A binder to this site on the lumazine-binding protein from Sphingomonadales faces two kinds of chemistry at once. A helical surface rich in alanine and glycine offers few polar side chains, while the neighbouring loop and strand are crowded with charges.

Target sequence: MSEDAIRGVVAAYYHAMVAGDETALRQVFDPEARFQGWRDGSEVRRDLDAFVSMLQTPYDGQLREEWRIDLLDRTGPVAIVRVVDWFRGRYYTDYLTLTERNGAWTIVNKGFYAHDADAKGIDDLGSGA

Starting antibody Fv: VH: QVQLVQSGAEVKKPGSSVKVSCKASGYDFTFYFISWVRQAPGQGLEWMGRIFPFINNTNYAQKFQGRVTITADKSTSTAYMELSSLRSEDTAVYYCARQYDSGEYIDGLDYWGQGTTVTVSS VL: QSVLTQPPSASGTPGQRVTISCSGSSSKFASIRINWYQQLPGTAPKLLIYDNNKRPRGVPDRFSGSKSGTSASLAISGLQSEDEADYYCAAFDPSVIEVVFGGGIKLTVL

Co-folded model of the target and the binder:
Amino acid sequence: MSEDAIRGVVAAYYHAMVAGDETALRQVFDPEARFQGWRDGSEVRRDLDAFVSMLQTPYDGQLREEWRIDLLDRTGPVAIVRVVDWFRGRYYTDYLTLTERNGAWTIVNKGFYAHDADAKGIDDLGSGA
Amino acid sequence: QVQLVQSGAEVKKPGSSVKVSCKASGYDFTFYFISWVRQAPGQGLEWMGRIFPFINNTNYAQKFQGRVTITADKSTSTAYMELSSLRSEDTAVYYCARQYDSGEYIDGLDYWGQGTTVTVSS
Amino acid sequence: QSVLTQPPSASGTPGQRVTISCSGSSSKFASIRINWYQQLPGTAPKLLIYDNNKRPRGVPDRFSGSKSGTSASLAISGLQSEDEADYYCAAFDPSVIEVVFGGGIKLTVL
């Protein structure tokens, strides 16, 4: 049991999401995971099927790989991780809940906030508004 | 403890190819990048590319485009770098390195292999 | 594309503080993160500093990093003979997905 295992699953999530890799995403998320967040003044709610389906829409904008875990807190087989990442033209703050089952960590929930499209980098992000 | 162990030295002729292996242990190989970095005699470090074994995603430095292929075998926790169309200026020590924990930076190379000397001469 | 420039050499005497520099030619230098690597003679490089100024476990606190404007610095206090090595700055360019190393600086301990 280690932070390294949790960090590995979160990295797999980010790179699978950027690649649009459905098989990989279904490996790192619980099948009943929920995706709830805020984008452009509106609440967004998706299940895993909808999240994966949205990623199959082609993206032909700027390629960019920028992300960071800025909080990891674990109690027993449960953890929360806050990630700031660039994805498809925007920065996001993600709040991931993970659980360990049978020696494997999986993401069971993603809350998120989509920052304004004109943000300049991870260090320039505010708390929202 | 994290360990990266590379294959032995190679002597090659111009125009041929070389494949260097990097066996990882002490961590979950599938969830971390392996980067390849080379160093010609008396010269600096030069990043060649990387692979993320979980999804087999690769990125290559533009300088090596078309000549380098990086692969991973998850069942043996081994990464490979193949460089083709070798020239005398490809004589170098070739390193594999694990990319630093994603929680801080994706470009930090925190554990390195011992290096593999590749000599290209006629 | 980011280019990192380092002077070719530096020197110091045991017990002194030395500062090794790294400068960027890109307008993006302020937003990139600088790592530092130490390479002892005949050995693989070792990560010494990451995220501009953070030390991995096991790196002594006499090594410190800083970054401002168009330059980054590695400071070594209490210089020791075993600090004689090559030192590289490096950065990840997120827009082209490449790691860039500086040319390296040879530190001699006299």
């Amino acid at each position: 049991m280690s932070e390294d295992a949790i960090r590995g699953v979160v990295a797999a999530y980010y790179h699978a999401m950027v690649a649009g890799d459905e098989t990989a995403l279904r490996q790192v998320f619980d099948p009943e995971a929920r995706f709830q967040g805020w984008r452009d003044g509106s609440e967004v709610r998706r299940d895993l099927d909808a999240f994966v389906s949205m990623l199959q829409t082609p993206y032909d904008g700027q390629l960019r790989e920028e992300w960071r875990i800025d909080l990891l807190d674990r109690t027993g087989p449960v953890a929360i991780v806050r990630v700031v990442d660039w994805f498809r033209g925007r920065y996001y703050t993600d709040y991931l809940t993970l659980t360990e089952r049978n020696g494997a960590w999986t993401i069971v929930n993603k809350g998120f906030y989509a920052h304004d499209a004109d943000a300049k980098g991870i260090d320039d992000l505010g708390s929202g508004a | 403890q994290v360990q990266l162990v590379q294959s032995g030295a190679e002597v090659k002729k111009p125009g041929s190819s070389v494949k260097v292996s990097c066996k990882a242990s002490g961590y979950d190989f599938t969830f971390y990048f392996i980067s390849w970095v080379r160093q010609a005699p008396g010269q600096g470090l030069e990043w060649m590319g990387r692979i993320f074994p979980f999804i087999n995603n690769t990125n290559y430095a533009q300088k090596f485009q078309g000549r380098v292929t990086i692969t991973a075998d998850k069942s043996t926790s081994t990464a490979y770098m193949e460089l083709s169309s070798l020239r005398s200026e490809d004589t170098a020590v070739y390193y594999c390195a694990r990319q630093y924990d994603s929680g801080e930076y994706i470009d930090g190379l925190d554990y390195w292999g011992q290096g593999t000397t590749v000599t290209v001469s006629s | 594309q980011s280019v990192l420039t380092q002077p070719p050499s530096a020197s110091g005497t045991p017990g002194q503080r030395v500062t090794i520099s790294c400068s960027g030619s890109s307008s993006k230098f302020a937003s990139i993160r600088i790592n530092w690597y130490q390479q002892l003679p005949g050995t693989a490089p070792k990560l010494l500093i990451y995220d501009n100024n953070k030390r991995p476990r096991g790196v002594p606190d006499r090594f410190s990093g800083s970054k401002s404007g168009t330059s980054a610095s590695l400071a070594i206090s209490g210089l020791q003979s075993e600090d004689e090595a090559d030192y590289y700055c490096a950065a990840f360019d997120p827009s082209v997905i490449e790691v860039v190393f500086g040319g390296g600086i040879k530190l001699t301990v006299l």

All structures and binding effects here are computed rather than measured, and could be mistaken. The prefixes H: and L: mark the binder's heavy and light chains, unprefixed residues belong to the target, and numbering is sequential along each chain. Each candidate is built on and compared with the reference, the best design so far.

## Candidate 1

The swap is H:Y32F in CDR-H1, where the tyrosine only grazes D4. The change increases predicted affinity, and this becomes the reference. The phenylalanine brushes D4 and G8, contacts too faint to explain the gain.

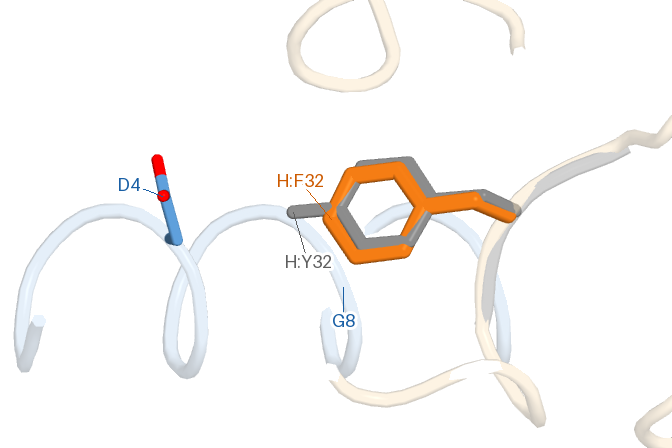
H:Y32F beside D4 and G8, with the old side chain gray, the new one orange and target residues blue. Only one of the repeated predictions is pictured each time, with dashes for its possible hydrogen bonds; only those that persist from model to model count as bonds in the text.

## Candidate 2

H:F52V replaces a CDR-H2 ring lying against A11, A12 and H15. The variant shows far poorer predicted binding and is dropped. Valine keeps only H15, while H:F31 slips toward D4 and A5 and H:F54 leaves A24 and Q27. The ring probably both covers the helix and positions its aromatic neighbours.

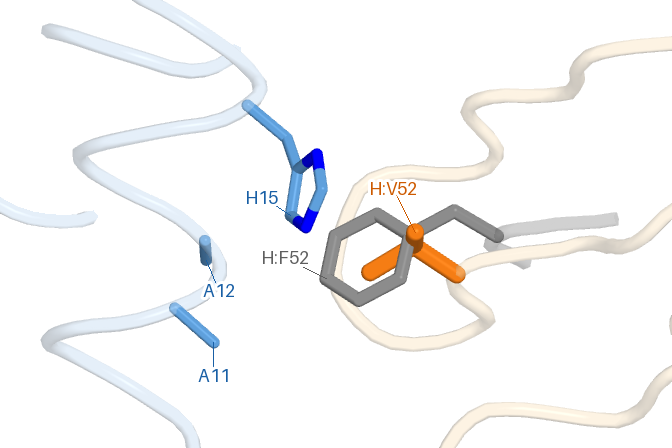
H:F52V with A11, A12 and H15.

## Candidate 3

L:I97Y alters a CDR-L3 isoleucine resting on L63 and E65. Introducing it is predicted to lower binding, so the reference stands. Tyrosine merely skims R64 and E65. Hydrogen bonds appear in CDR-H3, but E65 loses its salt bridge to H:R50 and its backbone hydrogen bond to L:P94, suggesting that the bulkier ring displaces the target loop.

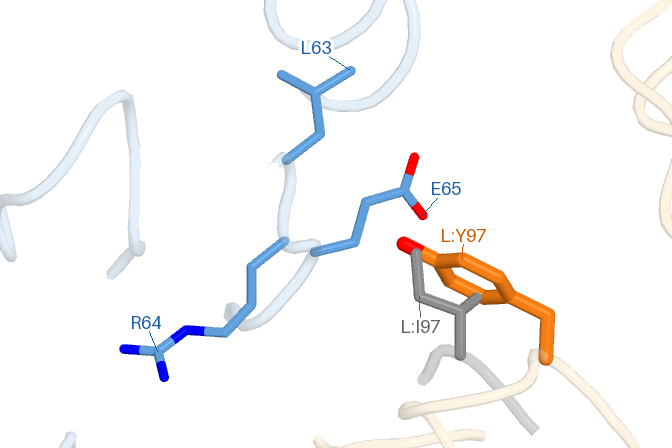
L:I97Y with L63, R64 and E65.

## Candidate 4

H:F31Q comes with H:G103V. The CDR-H1 phenylalanine covers G8, V9 and A12, and the CDR-H3 glycine grazes W67, R68 and I69. Together they sharply decrease modelled affinity, and neither is kept. Glutamine shifts toward A5 and hydrogen-bonds to the G8 backbone, valine meets I69, and H:F52 loses H15. Lost nonpolar cover or a stiffer CDR-H3 could be responsible.

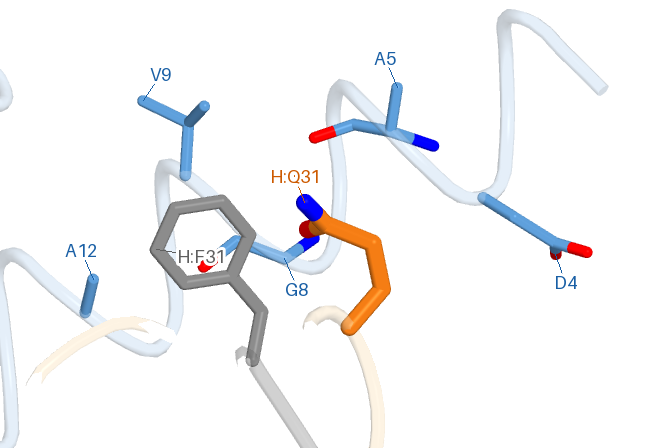
H:F31Q with A5, G8, V9 and A12.

## Candidate 5

H:I55F changes a CDR-H2 isoleucine that contacts H15. The variant shows better predicted binding and becomes the reference. The ring spans H15, A16, A19, D21 and A24, although H:F52 leaves H15. Elsewhere, H:G103 gains a backbone hydrogen bond to I69. The short alanine side chains likely leave room for a broad ring to bury more surface.

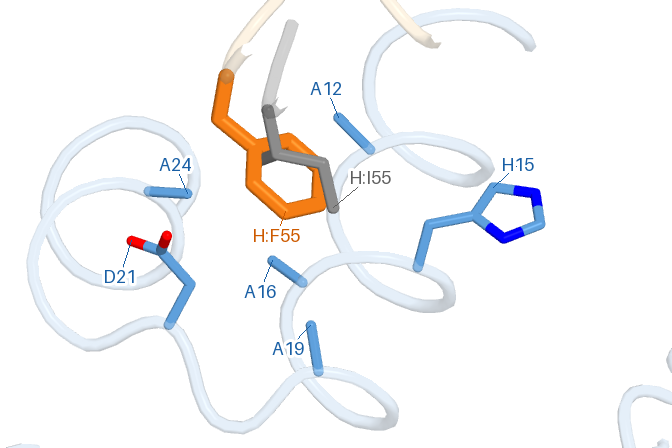
H:I55F with H15, A16, A19, D21 and A24.

## Candidate 6

H:Y105W is paired with L:S95G. The CDR-H3 tyrosine lies on E66 and W67, and the CDR-L3 serine brushes Q62 and L63. Introducing both should leave modelled binding about the same, so the reference stays. Tryptophan finds no stable contact and glycine only grazes L63, suggesting that the original contacts contribute little.

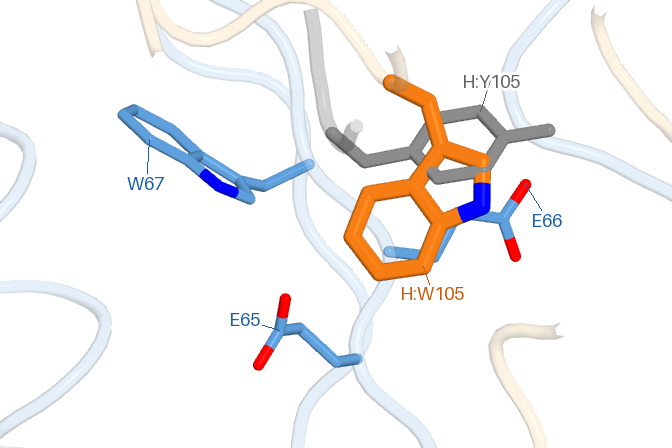
H:Y105W with E65, E66 and W67.

## Candidate 7

H:F32Y restores the starting tyrosine where phenylalanine now has no lasting contact, and H:N57Y replaces a CDR-H2 asparagine that grazes A19. The pair increases predicted affinity and is carried forward. H:Y57 lies against H15, A19 and E65 and hydrogen-bonds to E65, while H:Y32 only brushes D4. Bridging helix and loop plausibly explains the gain, though neither swap is isolated here.

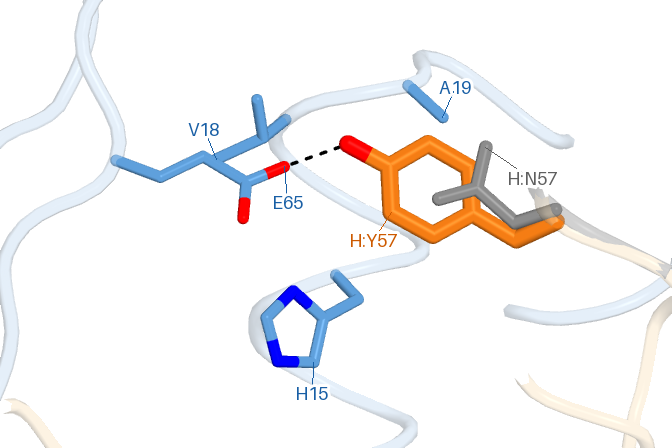
H:N57Y with H15, V18, A19 and E65.

## Candidate 8

H:Y100D in CDR-H3 accompanies L:I32Y in CDR-L1. The old tyrosine just reaches R7, and the isoleucine has no persistent contact. The variant shows better computed binding and becomes the reference. Neither new residue holds a target contact, but H:F52 regains H15 and H:S102 settles against R7. The effect may be indirect and cannot be assigned to either swap.

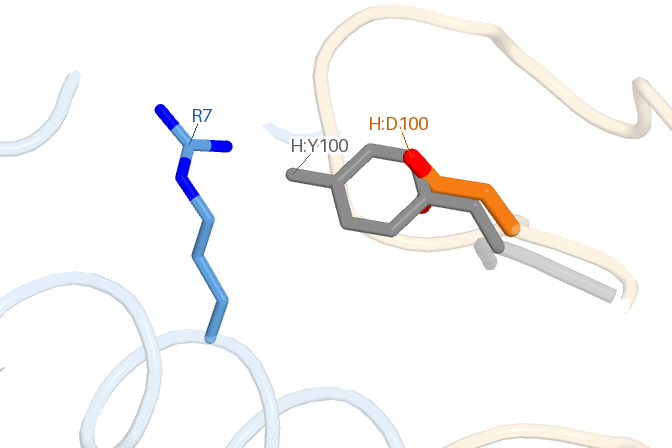
H:Y100D with R7.

## Candidate 9

H:F31L and H:F33S replace two CDR-H1 rings, the first on G8, V9 and A12, the second on H15. Introducing them is expected to lower binding, and both are dropped. Leucine reaches A5 and G8, serine makes no stable contact, and H:D101 loses W67. The smaller side chains probably leave the helix less well covered.

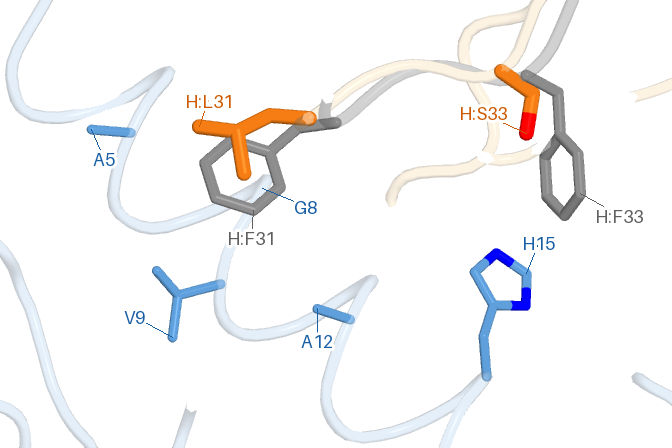
H:F31L and H:F33S with A5, G8, V9, A12 and H15.

## Candidate 10

H:F31Y adds a hydroxyl to the ring covering G8, V9 and A12. The change does not appreciably alter predicted affinity, and phenylalanine stays. Tyrosine covers the same residues, which suggests that the shared ring does the work.

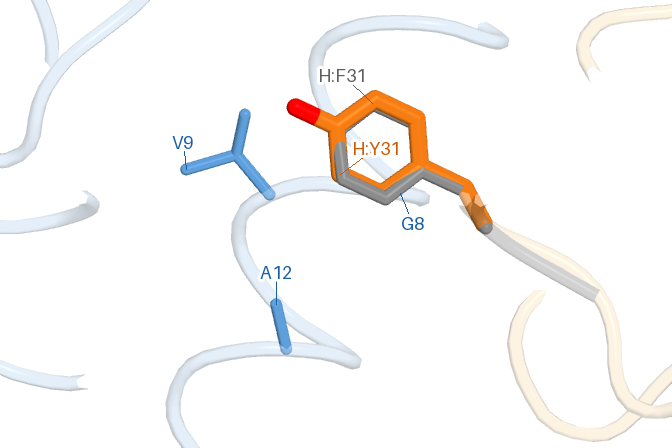
H:F31Y with G8, V9 and A12.

## Candidate 11

H:D101A joins L:P94L. The CDR-H3 aspartate hydrogen-bonds to H15 and W67, while the CDR-L3 proline rests on R64 and shares a backbone hydrogen bond with E65. The variant shows poorer predicted binding and is set aside. Leucine keeps the proline's contacts and adds E66. Alanine cannot make the aspartate's bonds, H:Y57 loses E65, and H:D107 approaches that like charge. These polar changes may contribute, but the pairing leaves the cause open.

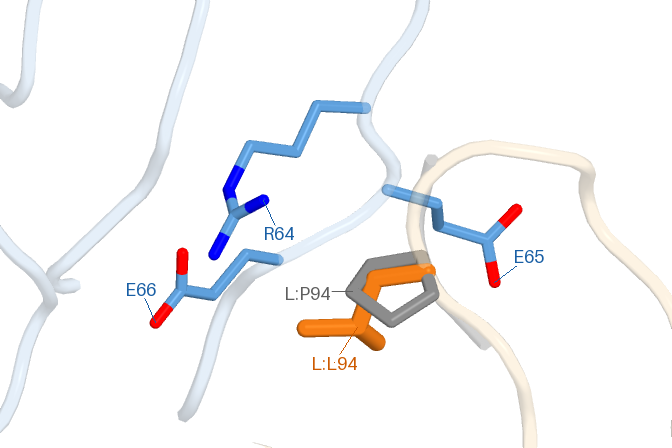
L:P94L with R64, E65 and E66.

## Candidate 12

H:T30A in CDR-H1 and H:I106Y in CDR-H3 replace residues without lasting target contacts. Introducing them is predicted to leave binding essentially intact, and neither is adopted. Tyrosine reaches R68, alanine stays clear, and H:F31 loses V9. These shifts may be minor or may cancel.

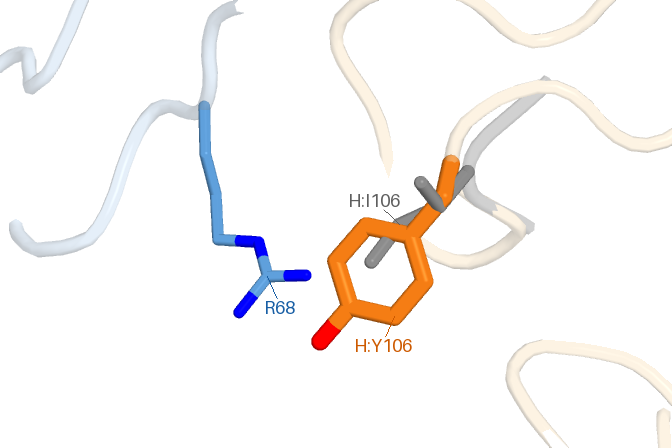
H:I106Y with R68.

## Candidate 13

H:N59Q lengthens a CDR-H2 amide that grazes E65. The change hardly alters modelled affinity, so asparagine stays. Glutamine hydrogen-bonds to E65, perhaps gaining no more than it costs to displace water and fix a flexible side chain.

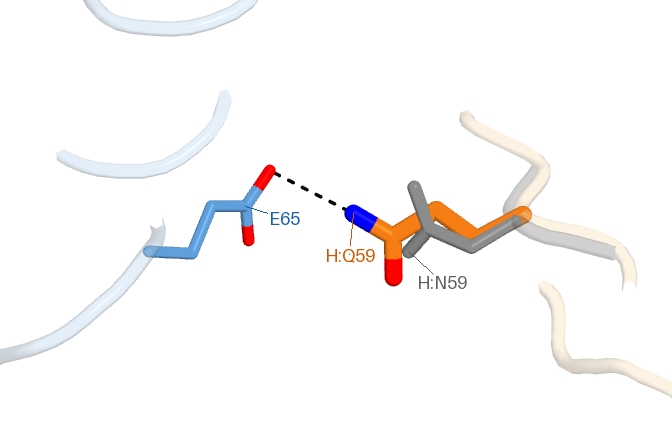
H:N59Q with E65.

## Candidate 14

H:D101S replaces the aspartate bonded to H15 and W67. The variant shows roughly unchanged predicted binding and is not kept. Serine only skims R7, A11 and W67, and H:Y57 again loses E65. A new salt bridge from H:E104 to R7 may compensate, or the lost bonds may matter less than candidate 11 suggests.

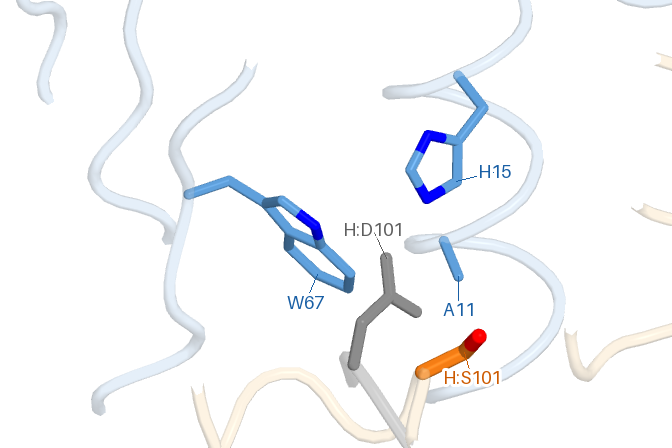
H:D101S with A11, H15 and W67.

## Candidate 15

L:P94K and L:I97N replace the proline contacting R64 and E65 and the isoleucine on L63 and E65. Introducing both is expected to lower binding, and the reference holds. Lysine forms a salt bridge with E66 but sits near the positive R64 and loses the backbone bond to E65, while asparagine gives up L63. Repulsion and looser packing could each outweigh the new ion pair.

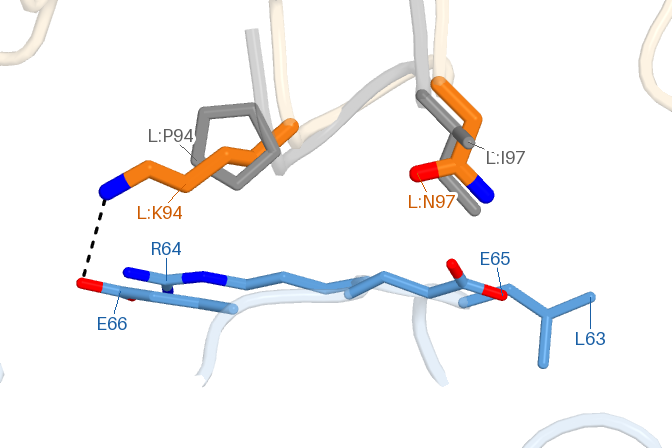
L:P94K and L:I97N with L63, R64, E65 and E66.

## Candidate 16

L:P94Y alone replaces that proline against R64 and E65. The change leaves computed affinity about level, so proline stays. Tyrosine lies along R64, E65 and E66 and preserves the backbone hydrogen bond, which may matter more than side-chain shape.

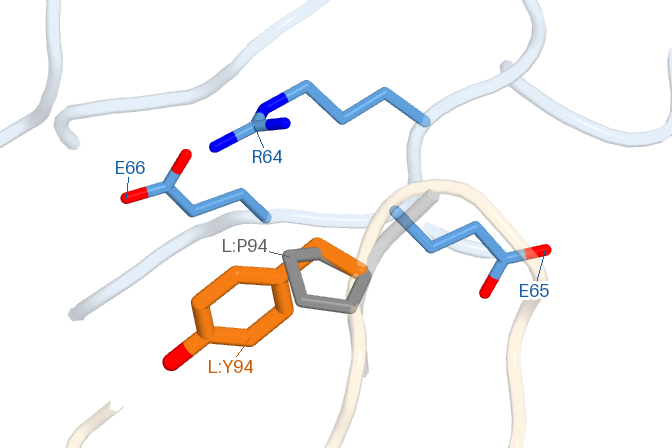
L:P94Y with R64, E65 and E66.

## Candidate 17

L:F92Y modifies a CDR-L3 ring that lightly touches E65. The variant shows essentially unchanged predicted binding and is not adopted. Tyrosine sits against E65 and hydrogen-bonds to its backbone, possibly just repaying the cost of stripping water from the hydroxyl.

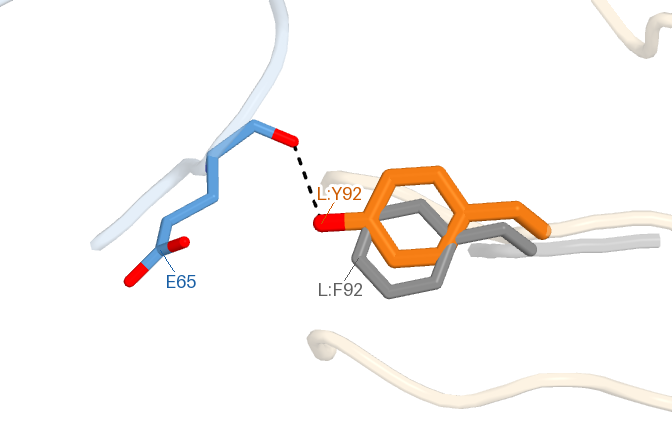
L:F92Y with E65.

## Final design and site preferences

Candidate 8 is the best overall, with far better predicted binding than the start. It carries H:I55F, H:N57Y, H:Y100D and L:I32Y.

Final sequence: VH: QVQLVQSGAEVKKPGSSVKVSCKASGYDFTFYFISWVRQAPGQGLEWMGRIFPFFNYTNYAQKFQGRVTITADKSTSTAYMELSSLRSEDTAVYYCARQDDSGEYIDGLDYWGQGTTVTVSS VL: QSVLTQPPSASGTPGQRVTISCSGSSSKFASYRINWYQQLPGTAPKLLIYDNNKRPRGVPDRFSGSKSGTSASLAISGLQSEDEADYYCAAFDPSVIEVVFGGGIKLTVL

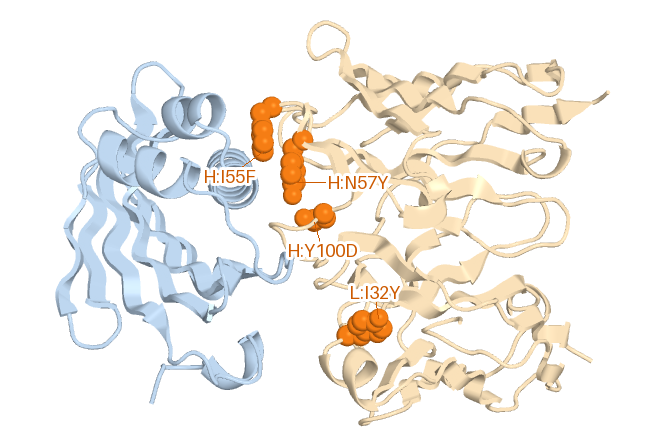
The final complex, with the target pale blue, the binder pale orange and side chains that differ from the start as orange spheres.

The predictions favor aromatic cover over the target's helices, supplied by H:F31, H:F33, H:F52, H:F54 and H:F55. Single swaps support a ring over a branched aliphatic side chain at H:52 and H:55. H:31 accepts phenylalanine or tyrosine, though evidence against smaller residues there and at H:33 comes only from pairs, and H:F54 is untested.

At the charged loop, the favored arrangement surrounds E65 with a tyrosine at H:57, a salt bridge from H:R50, a backbone hydrogen bond from proline or tyrosine at L:94, and an isoleucine at L:97 that also reaches L63. H:101 tolerates either aspartate or serine.

The predictions argue against shrinking the helix-facing rings, placing tyrosine at L:97, or combining L:P94K with L:I97N or H:D101A with L:P94L. Further hydrogen bonds to E65 from H:59 or L:92 bring no clear predicted benefit.